Researcher: A surface that mixes oily and charged side chains poses a problem: a binder must cover the oily groups without paying too much to strip water from the charges. Here that surface belongs to a restriction endonuclease domain-containing protein from Cytophagales, and the binder is a nanobody.

Target: MTVAVATSPKKQRKSGVPTYLIYETLNGRALYYRGYRDVKTGKKTPAEIMGSSSLQATLVATLVMFLGRVINRRKYLVVTNESGIHLDRGNNLSNDIAIFDKSSGLTLSDKYFTVPPKIAIEVDVRIEPEEFSGKESGYVYAKTERLLAFGVETVIWITTEPKKIFVATRTAPWLTQNWDASVPVLDDVVLNLAELLHEEGIEF

Starting nanobody: QLQLVESGGGLVQAGGSMRLSCAASGTISDYMTGWHRQAPGKQRELVAKIIGGMPNYDDSVKGRFTISRDNTKNTVYLQMNSLKVEDTAVYYCAAGNFIGNEWDYWGQGTQVTVSS

Here is the predicted structure of the unmutated complex.
Amino acid sequence: MTVAVATSPKKQRKSGVPTYLIYETLNGRALYYRGYRDVKTGKKTPAEIMGSSSLQATLVATLVMFLGRVINRRKYLVVTNESGIHLDRGNNLSNDIAIFDKSSGLTLSDKYFTVPPKIAIEVDVRIEPEEFSGKESGYVYAKTERLLAFGVETVIWITTEPKKIFVATRTAPWLTQNWDASVPVLDDVVLNLAELLHEEGIEF
Amino acid sequence: QLQLVESGGGLVQAGGSMRLSCAASGTISDYMTGWHRQAPGKQRELVAKIIGGMPNYDDSVKGRFTISRDNTKNTVYLQMNSLKVEDTAVYYCAAGNFIGNEWDYWGQGTQVTVSS
């Protein structure tokens, strides 16, 4: 009698949905792009659901440009473009923006990052959160907890509806604030999203 | 629908201690959970909340009250020490959406009365 792999965690996959519609794997569960059911039923093509909205794309780009101006880029690496992070079996996550300490032992290759970023910034929920009891908040909680447990210091979620910023660390109470709040990001860098968007002439 | 049932309230003398429990009908790990209270003639106010194992307290109870959560029992606790007469209130357990900072589910409340 062998006990090896007798109780390996199962990945949950949805029958009839192409695997390329998997956005992430979180706690052994495959998470699909928002709207994947319309692809399953033929109401939409994959191309119609896998792209970023103009709101999300604008926020990500604006944030990356801001960070590029204010962060010590000799010390820190700022990445975007759905940066993949492999945490372990069952946990392959994507970050809209990640900031790594260059001293963290990271390596650049054709594979996902395998060390935690110092800061992860998420802009809106990109997956269909149907399987979470709290829907979007259940997903945000589960992903945030996994990122912090992996070693991420700060996880920042920016939502467009409602307009909120959720900040989580391992050492302080988790806070939800409005877009006009001043949010510490890294070292002495502070983000005020409403002020940034105003300075850039962008209305949301 | 998540149901929340409080227990543990009652009468206690000032300076005493009391522990409230809130049993949930389902998984609470991905909610913010917390305790509110409403004193006679007052608006309901947040006492303590817990998200991801991180508690947050109203200033009036810091150092005296401790919120905790057991996700395997789907239960939230409030340990109340050094009770004061002004802590007299109906205490409500709540759970909700921490992205929007909204409380979606409420218990029916348990009376805590602190006598001098």

Modeller: The structures and binding effects are all computed, not measured, and may be mistaken. Each round is compared with the parent, the best design up to that point.

Researcher: The start has no reliable placement on the target, so its contacts are unknown. Do P55I in CDR2, with N97D and I99L in CDR3, impair binding?

Modeller: Yes, predicted binding is impaired. This variant has no reliable placement either, so contacts cannot explain why. The start remains the parent.

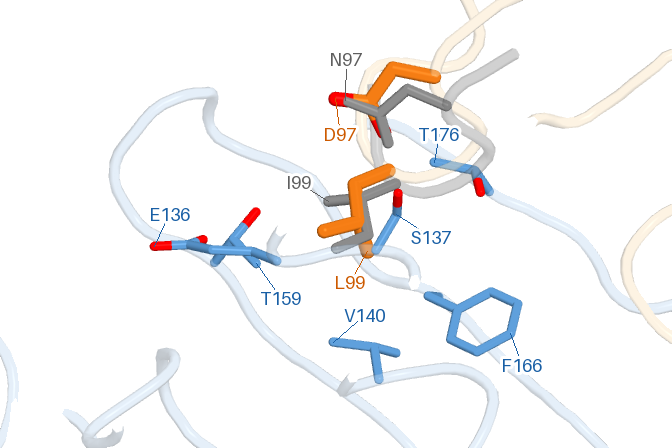
Binder mutations I99L and N97D, with old side chains gray, new ones orange and target residues, including S137, V140 and F166, blue. Here and below, any dashes link polar atoms that lie close in one sampled model; the text follows the consensus of the predictions, so the two can differ.

Researcher: From the same unplaced parent, is D30T in CDR1, with G52I and N56I in CDR2, a gain or a loss?

Modeller: A predicted loss, and none is kept. There is still no trustworthy complex from which to read a cause.

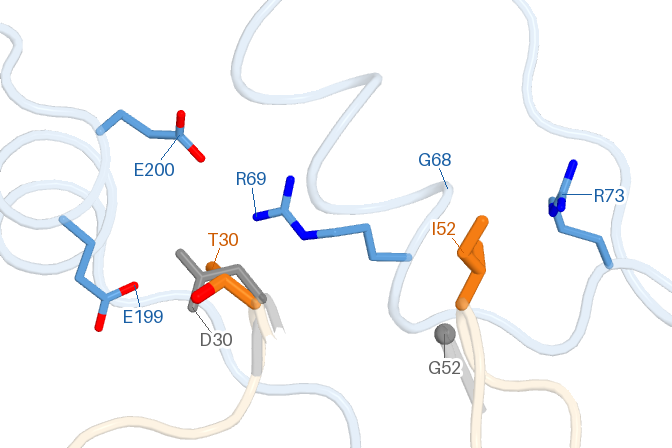
D30T and G52I, with the old binder laid onto the new pose beside target R69, R73, E199 and E200.

Researcher: I need a binder at least as good as the parent. Does I51F, in CDR2, clear that bar?

Modeller: Yes, it is predicted to surpass it by far and becomes the parent. The complex is now well defined, with binder F51 against target Y141 and W174. The larger, flat side chain probably helps seat the loop against those aromatic rings.

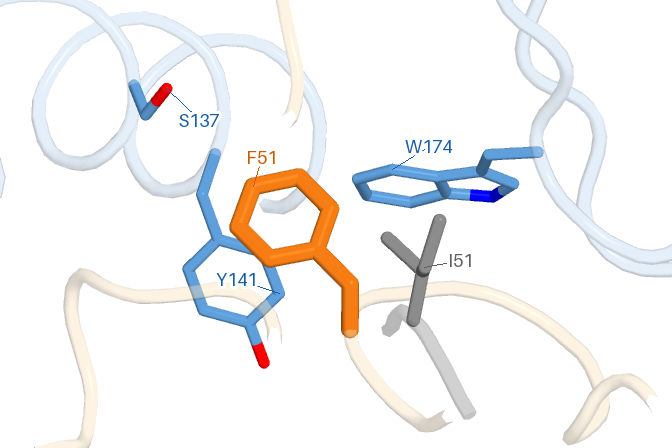
I51F with target S137, Y141 and W174.

Researcher: Take S29N, I99F and N101V. Binder S29 grazes target Y141, I99 rests against target E136, S137, V140 and T159, and N101 just reaches target T176. Do these mutations impair binding?

Modeller: Yes, severely in the prediction, so the parent stays. The binder loses its defined placement. A rigid ring may not fit where I99 sits, but the other mutations could share the blame.

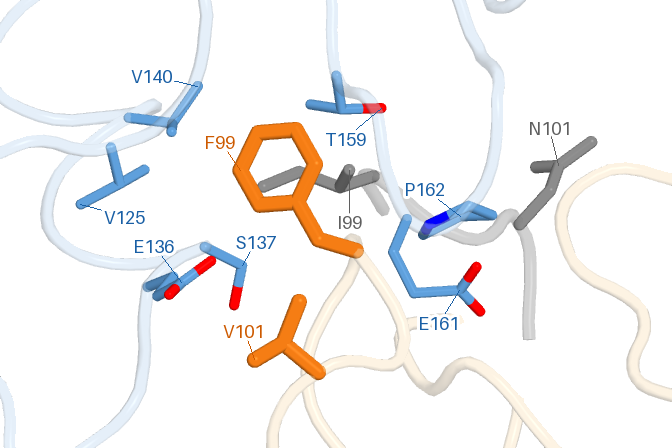
I99F and N101V with target E136, S137, V140 and T159.

Researcher: What about S29R, F51I and G100S? Binder S29 skims target Y141, F51 meets target Y141 and W174, and G100 brushes target P162 and K164. Gain or loss?

Modeller: A predicted gain, and all three carry forward. R29 lies against target Y141 and forms a salt bridge with target E145. I51 retains target W174, while S100 stays marginal. Binder D30 gains target Y141 and binder M54 gains target R170 and W174, although hydrogen bonds to target S133 disappear. Since position 51 is back to its starting residue, R29 and S100 together evidently make the phenylalanine unnecessary, perhaps because CDR1 now covers Y141.

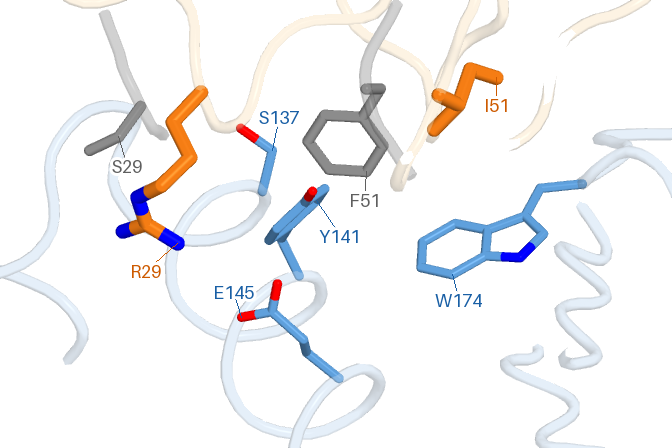
F51I and S29R with target Y141, E145 and W174.

Researcher: Binder D30 sits against target G138 and Y141. Is D30E at least as good as the parent?

Modeller: Yes, it about matches it in predicted binding, and D30 stays. E30 keeps the same partners, and binder I99 picks up target T159. The site seems to tolerate a longer acid without rewarding it.

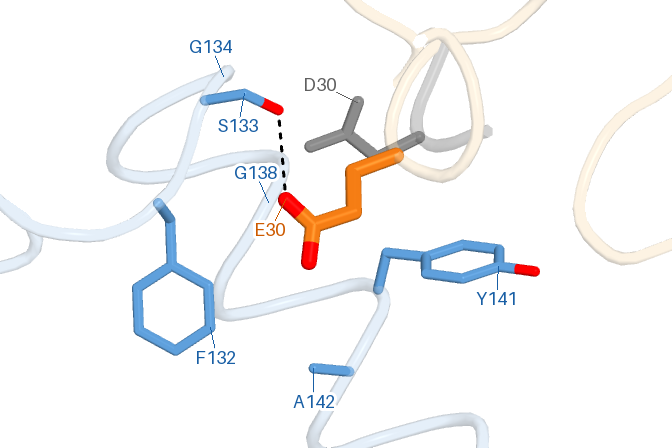
D30E with target S133, G138 and Y141.

Researcher: Binder M32, in CDR1, has no consistent contact with the target. Does M32F impair binding?

Modeller: Yes, predicted binding drops sharply, so M32 stays. The variant has no dependable placement. Contacts do not explain this, though replacing flexible methionine with a bulky ring might disturb the binder's own loops.

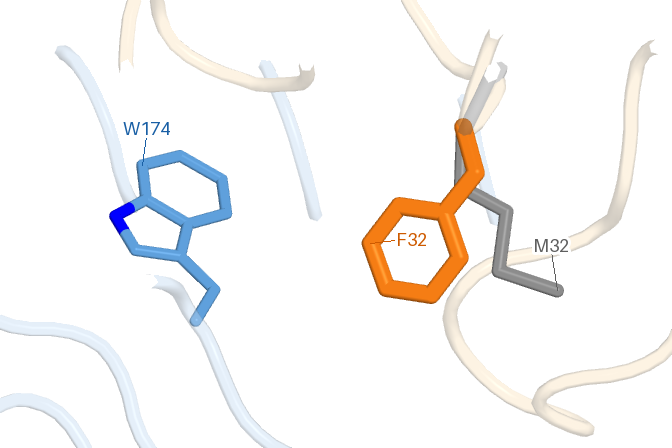
M32F with target W174.

Researcher: Consider R29S, N56I and D104A. Binder R29 engages target Y141 and E145, N56 leans on target P173, and D104 in CDR3 has no lasting target contact. Is that set a gain or a loss?

Modeller: A large predicted loss, leaving the parent unchanged. S29 only grazes Y141 and lacks the salt bridge, I56 still meets P173, and A104 finds no partner. Binder M54 trades target R170 and W174 for P173. Thinner coverage of the target's aromatics may be the cost, but no mutation is isolated.

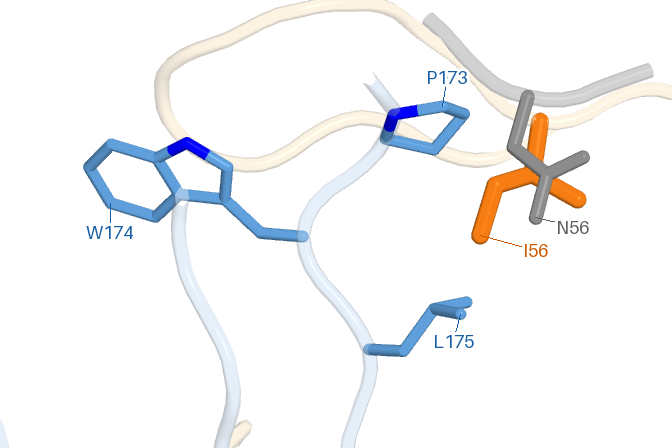
N56I with target P173, W174 and L175.

Researcher: Binder N101, in CDR3, rests against T176 on a target strand. Does N101H hold the parent's level?

Modeller: No, it is predicted to fall far short and is dropped. The binder's placement becomes uncertain. Histidine's ring may be too bulky to sit beside that strand.

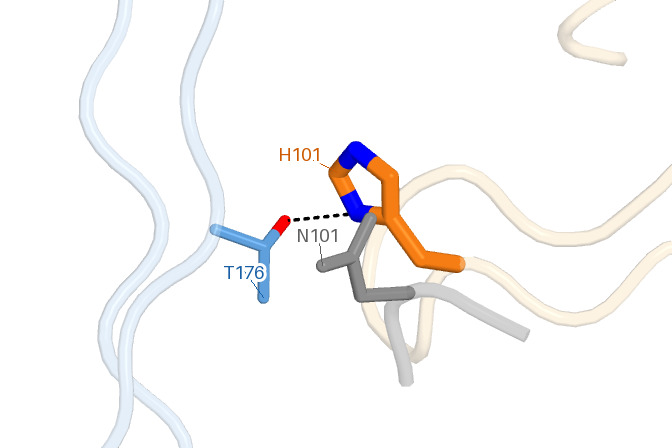
N101H with target T176.

Researcher: Binder G52 makes only glancing contact with target Y141 and W174. Does G52F impair binding?

Modeller: Yes, modelled binding is much worse, so G52 stays. Yet F52 presses against target Y141, E145 and W174, and binder D30 gains a salt bridge to target K135. Those added contacts do not explain the loss. The loop may need glycine's small size or backbone freedom.

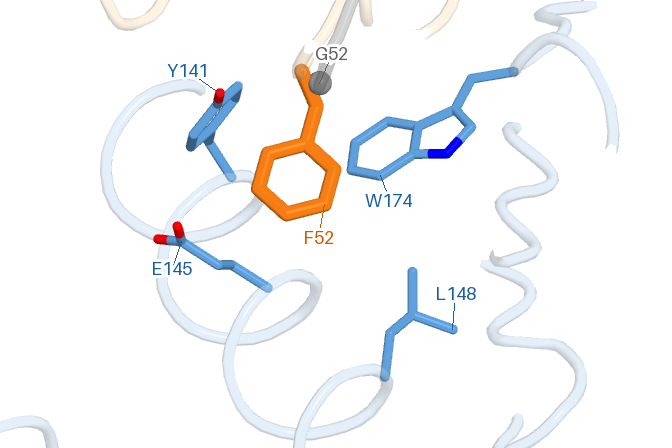
G52F with target Y141, E145, L148 and W174.

Researcher: Now D30L, F98M and S100I. Binder D30 meets target G138 and Y141, and S100 brushes target P162 and K164. Binder F98, in CDR3, nestles among target S137, V140, Y141 and F166, with a backbone hydrogen bond to target T176. Gain or loss?

Modeller: A heavy predicted loss, and none is kept. L30 leaves Y141 for target S133, keeps G138 and makes a backbone hydrogen bond to S137. I100 sits more firmly against P162 and K164. M98 keeps Y141, F166 and the hydrogen bond and adds target W174, but loses S137 and V140. Among other shifts, binder M54 loses target R170 and W174. Methionine may fill the phenylalanine's space poorly, though its effect cannot be separated from the others.

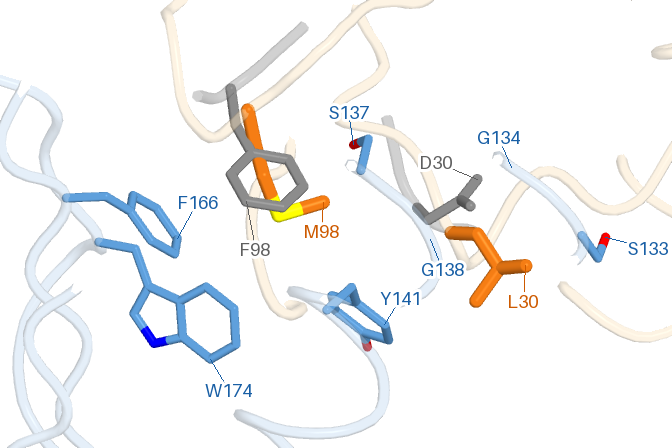
F98M and D30L with target S133, S137, Y141, F166 and W174.

Researcher: Binder R29 lies against target Y141 and pairs with target E145. Does R29V measure up to the parent?

Modeller: Yes, predicted binding is about equal, and the parent stays. V29 keeps the Y141 contact without the salt bridge, and binder M54 adds target P173. This suggests that covering the tyrosine, which both arginine and valine can do, matters more than pairing charges.

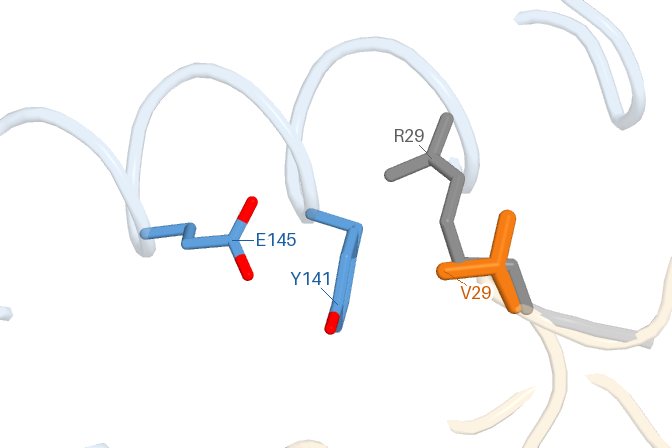
R29V with target Y141 and E145.

Researcher: Take D30S, S100E and N101S. Binder D30 contacts target G138 and Y141, S100 skims target P162 and K164, and N101 meets target T176. Is binding impaired?

Modeller: Yes, it is predicted to weaken, so the set is dropped. E100 contacts P162 without forming a salt bridge to K164, and S101 keeps T176. S30 only grazes target G134, S137, G138 and Y141. That looser fit might contribute, but the cause is not isolated.

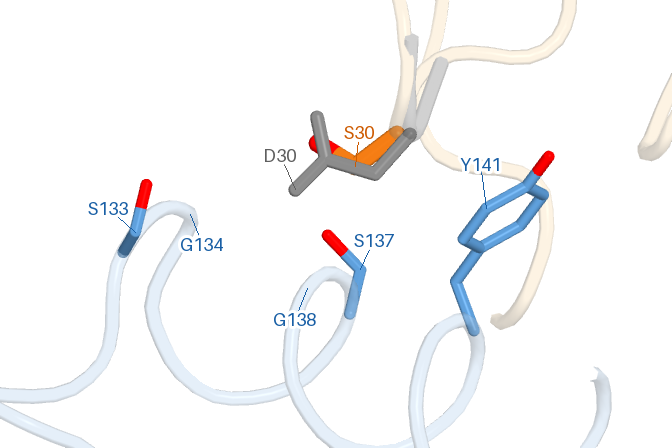
D30S with target G134, S137, G138 and Y141.

Researcher: What of G52V, N56V and N101S? Binder G52 lightly touches target Y141 and W174, while N56 and N101 rest on target P173 and T176 respectively. Gain or loss?

Modeller: A large predicted loss, and the parent stands. With no credible placement, there are no new contacts to read. The result fits a need for glycine at 52, although only G52F tests that position alone.

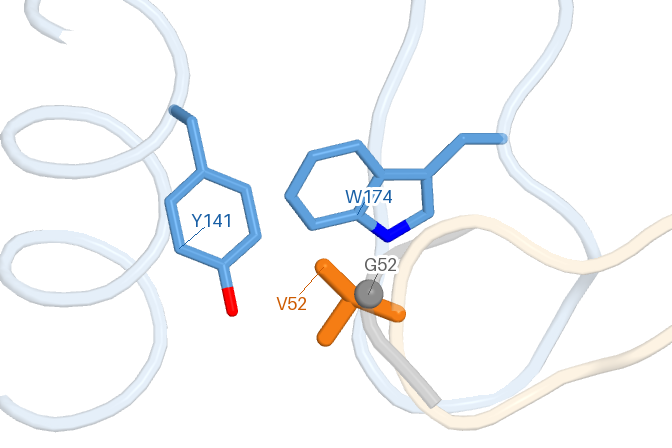
G52V with target Y141 and W174.

Researcher: Binder N97, in CDR3, just reaches target S137. Is N97D at least as good as the parent?

Modeller: Yes, it surpasses it in predicted binding and is kept. D97 still only brushes S137, so its own contacts do not explain the gain. Binder I99 adds target T159 and F166, suggesting that the aspartate helps position the loop. The same mutation belongs to the losing set in the first round, but with different companions and a different parent.

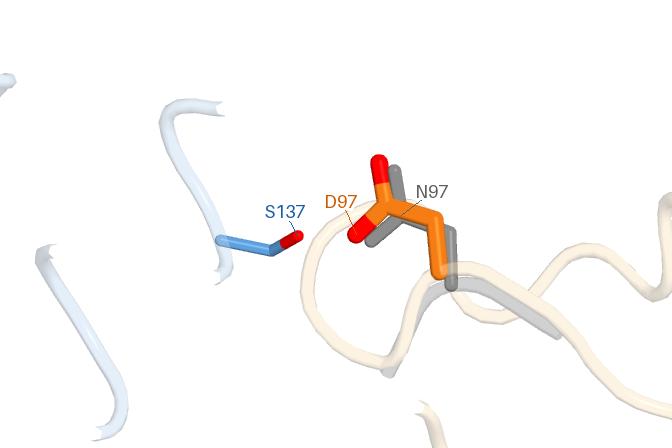
N97D with target S137.

Researcher: Which design is best overall?

Modeller: That variant, which differs from the start by S29R, N97D and G100S and is predicted to bind far better.

Its sequence: QLQLVESGGGLVQAGGSMRLSCAASGTIRDYMTGWHRQAPGKQRELVAKIIGGMPNYDDSVKGRFTISRDNTKNTVYLQMNSLKVEDTAVYYCAAGDFISNEWDYWGQGTQVTVSS

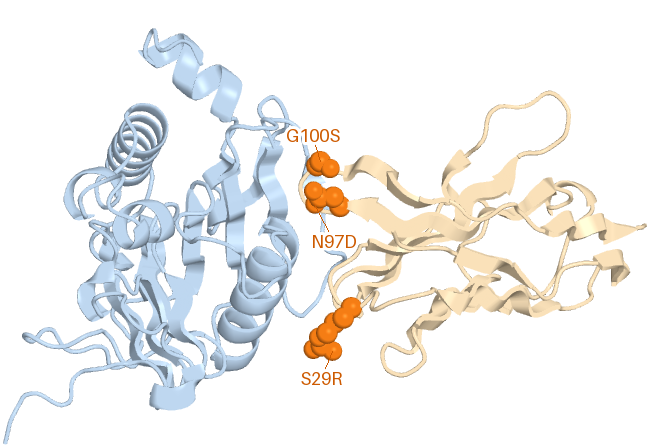
The whole final complex, with the target pale blue, the binder pale orange and side chains that differ from the start as orange spheres.

Researcher: What does this target want from a binder?

Modeller: The predictions favor a hydrophobic centre in CDR3, with F98 and I99 covering target S137, V140 and F166, and the F98 backbone bonding to target T176. Neither is mutated alone, so that advice rests mainly on contacts. Beside them, aspartate is preferred to asparagine at 97, and asparagine to histidine at 101. Serine is accommodated at 100, though its own contribution is unclear.

In CDR1, they favor side chains that reach target Y141: arginine or valine at 29, and aspartate or glutamate at 30. Binder Y31 adds a hydrogen bond to target K135. In CDR2, hydrophobic I51 and M54, along with N56, cover the target loop around P173 and W174.

They also favor keeping G52 and M32. Avoid phenylalanine at either position and histidine at 101: each of those rings alone costs much predicted binding, even when it adds contacts.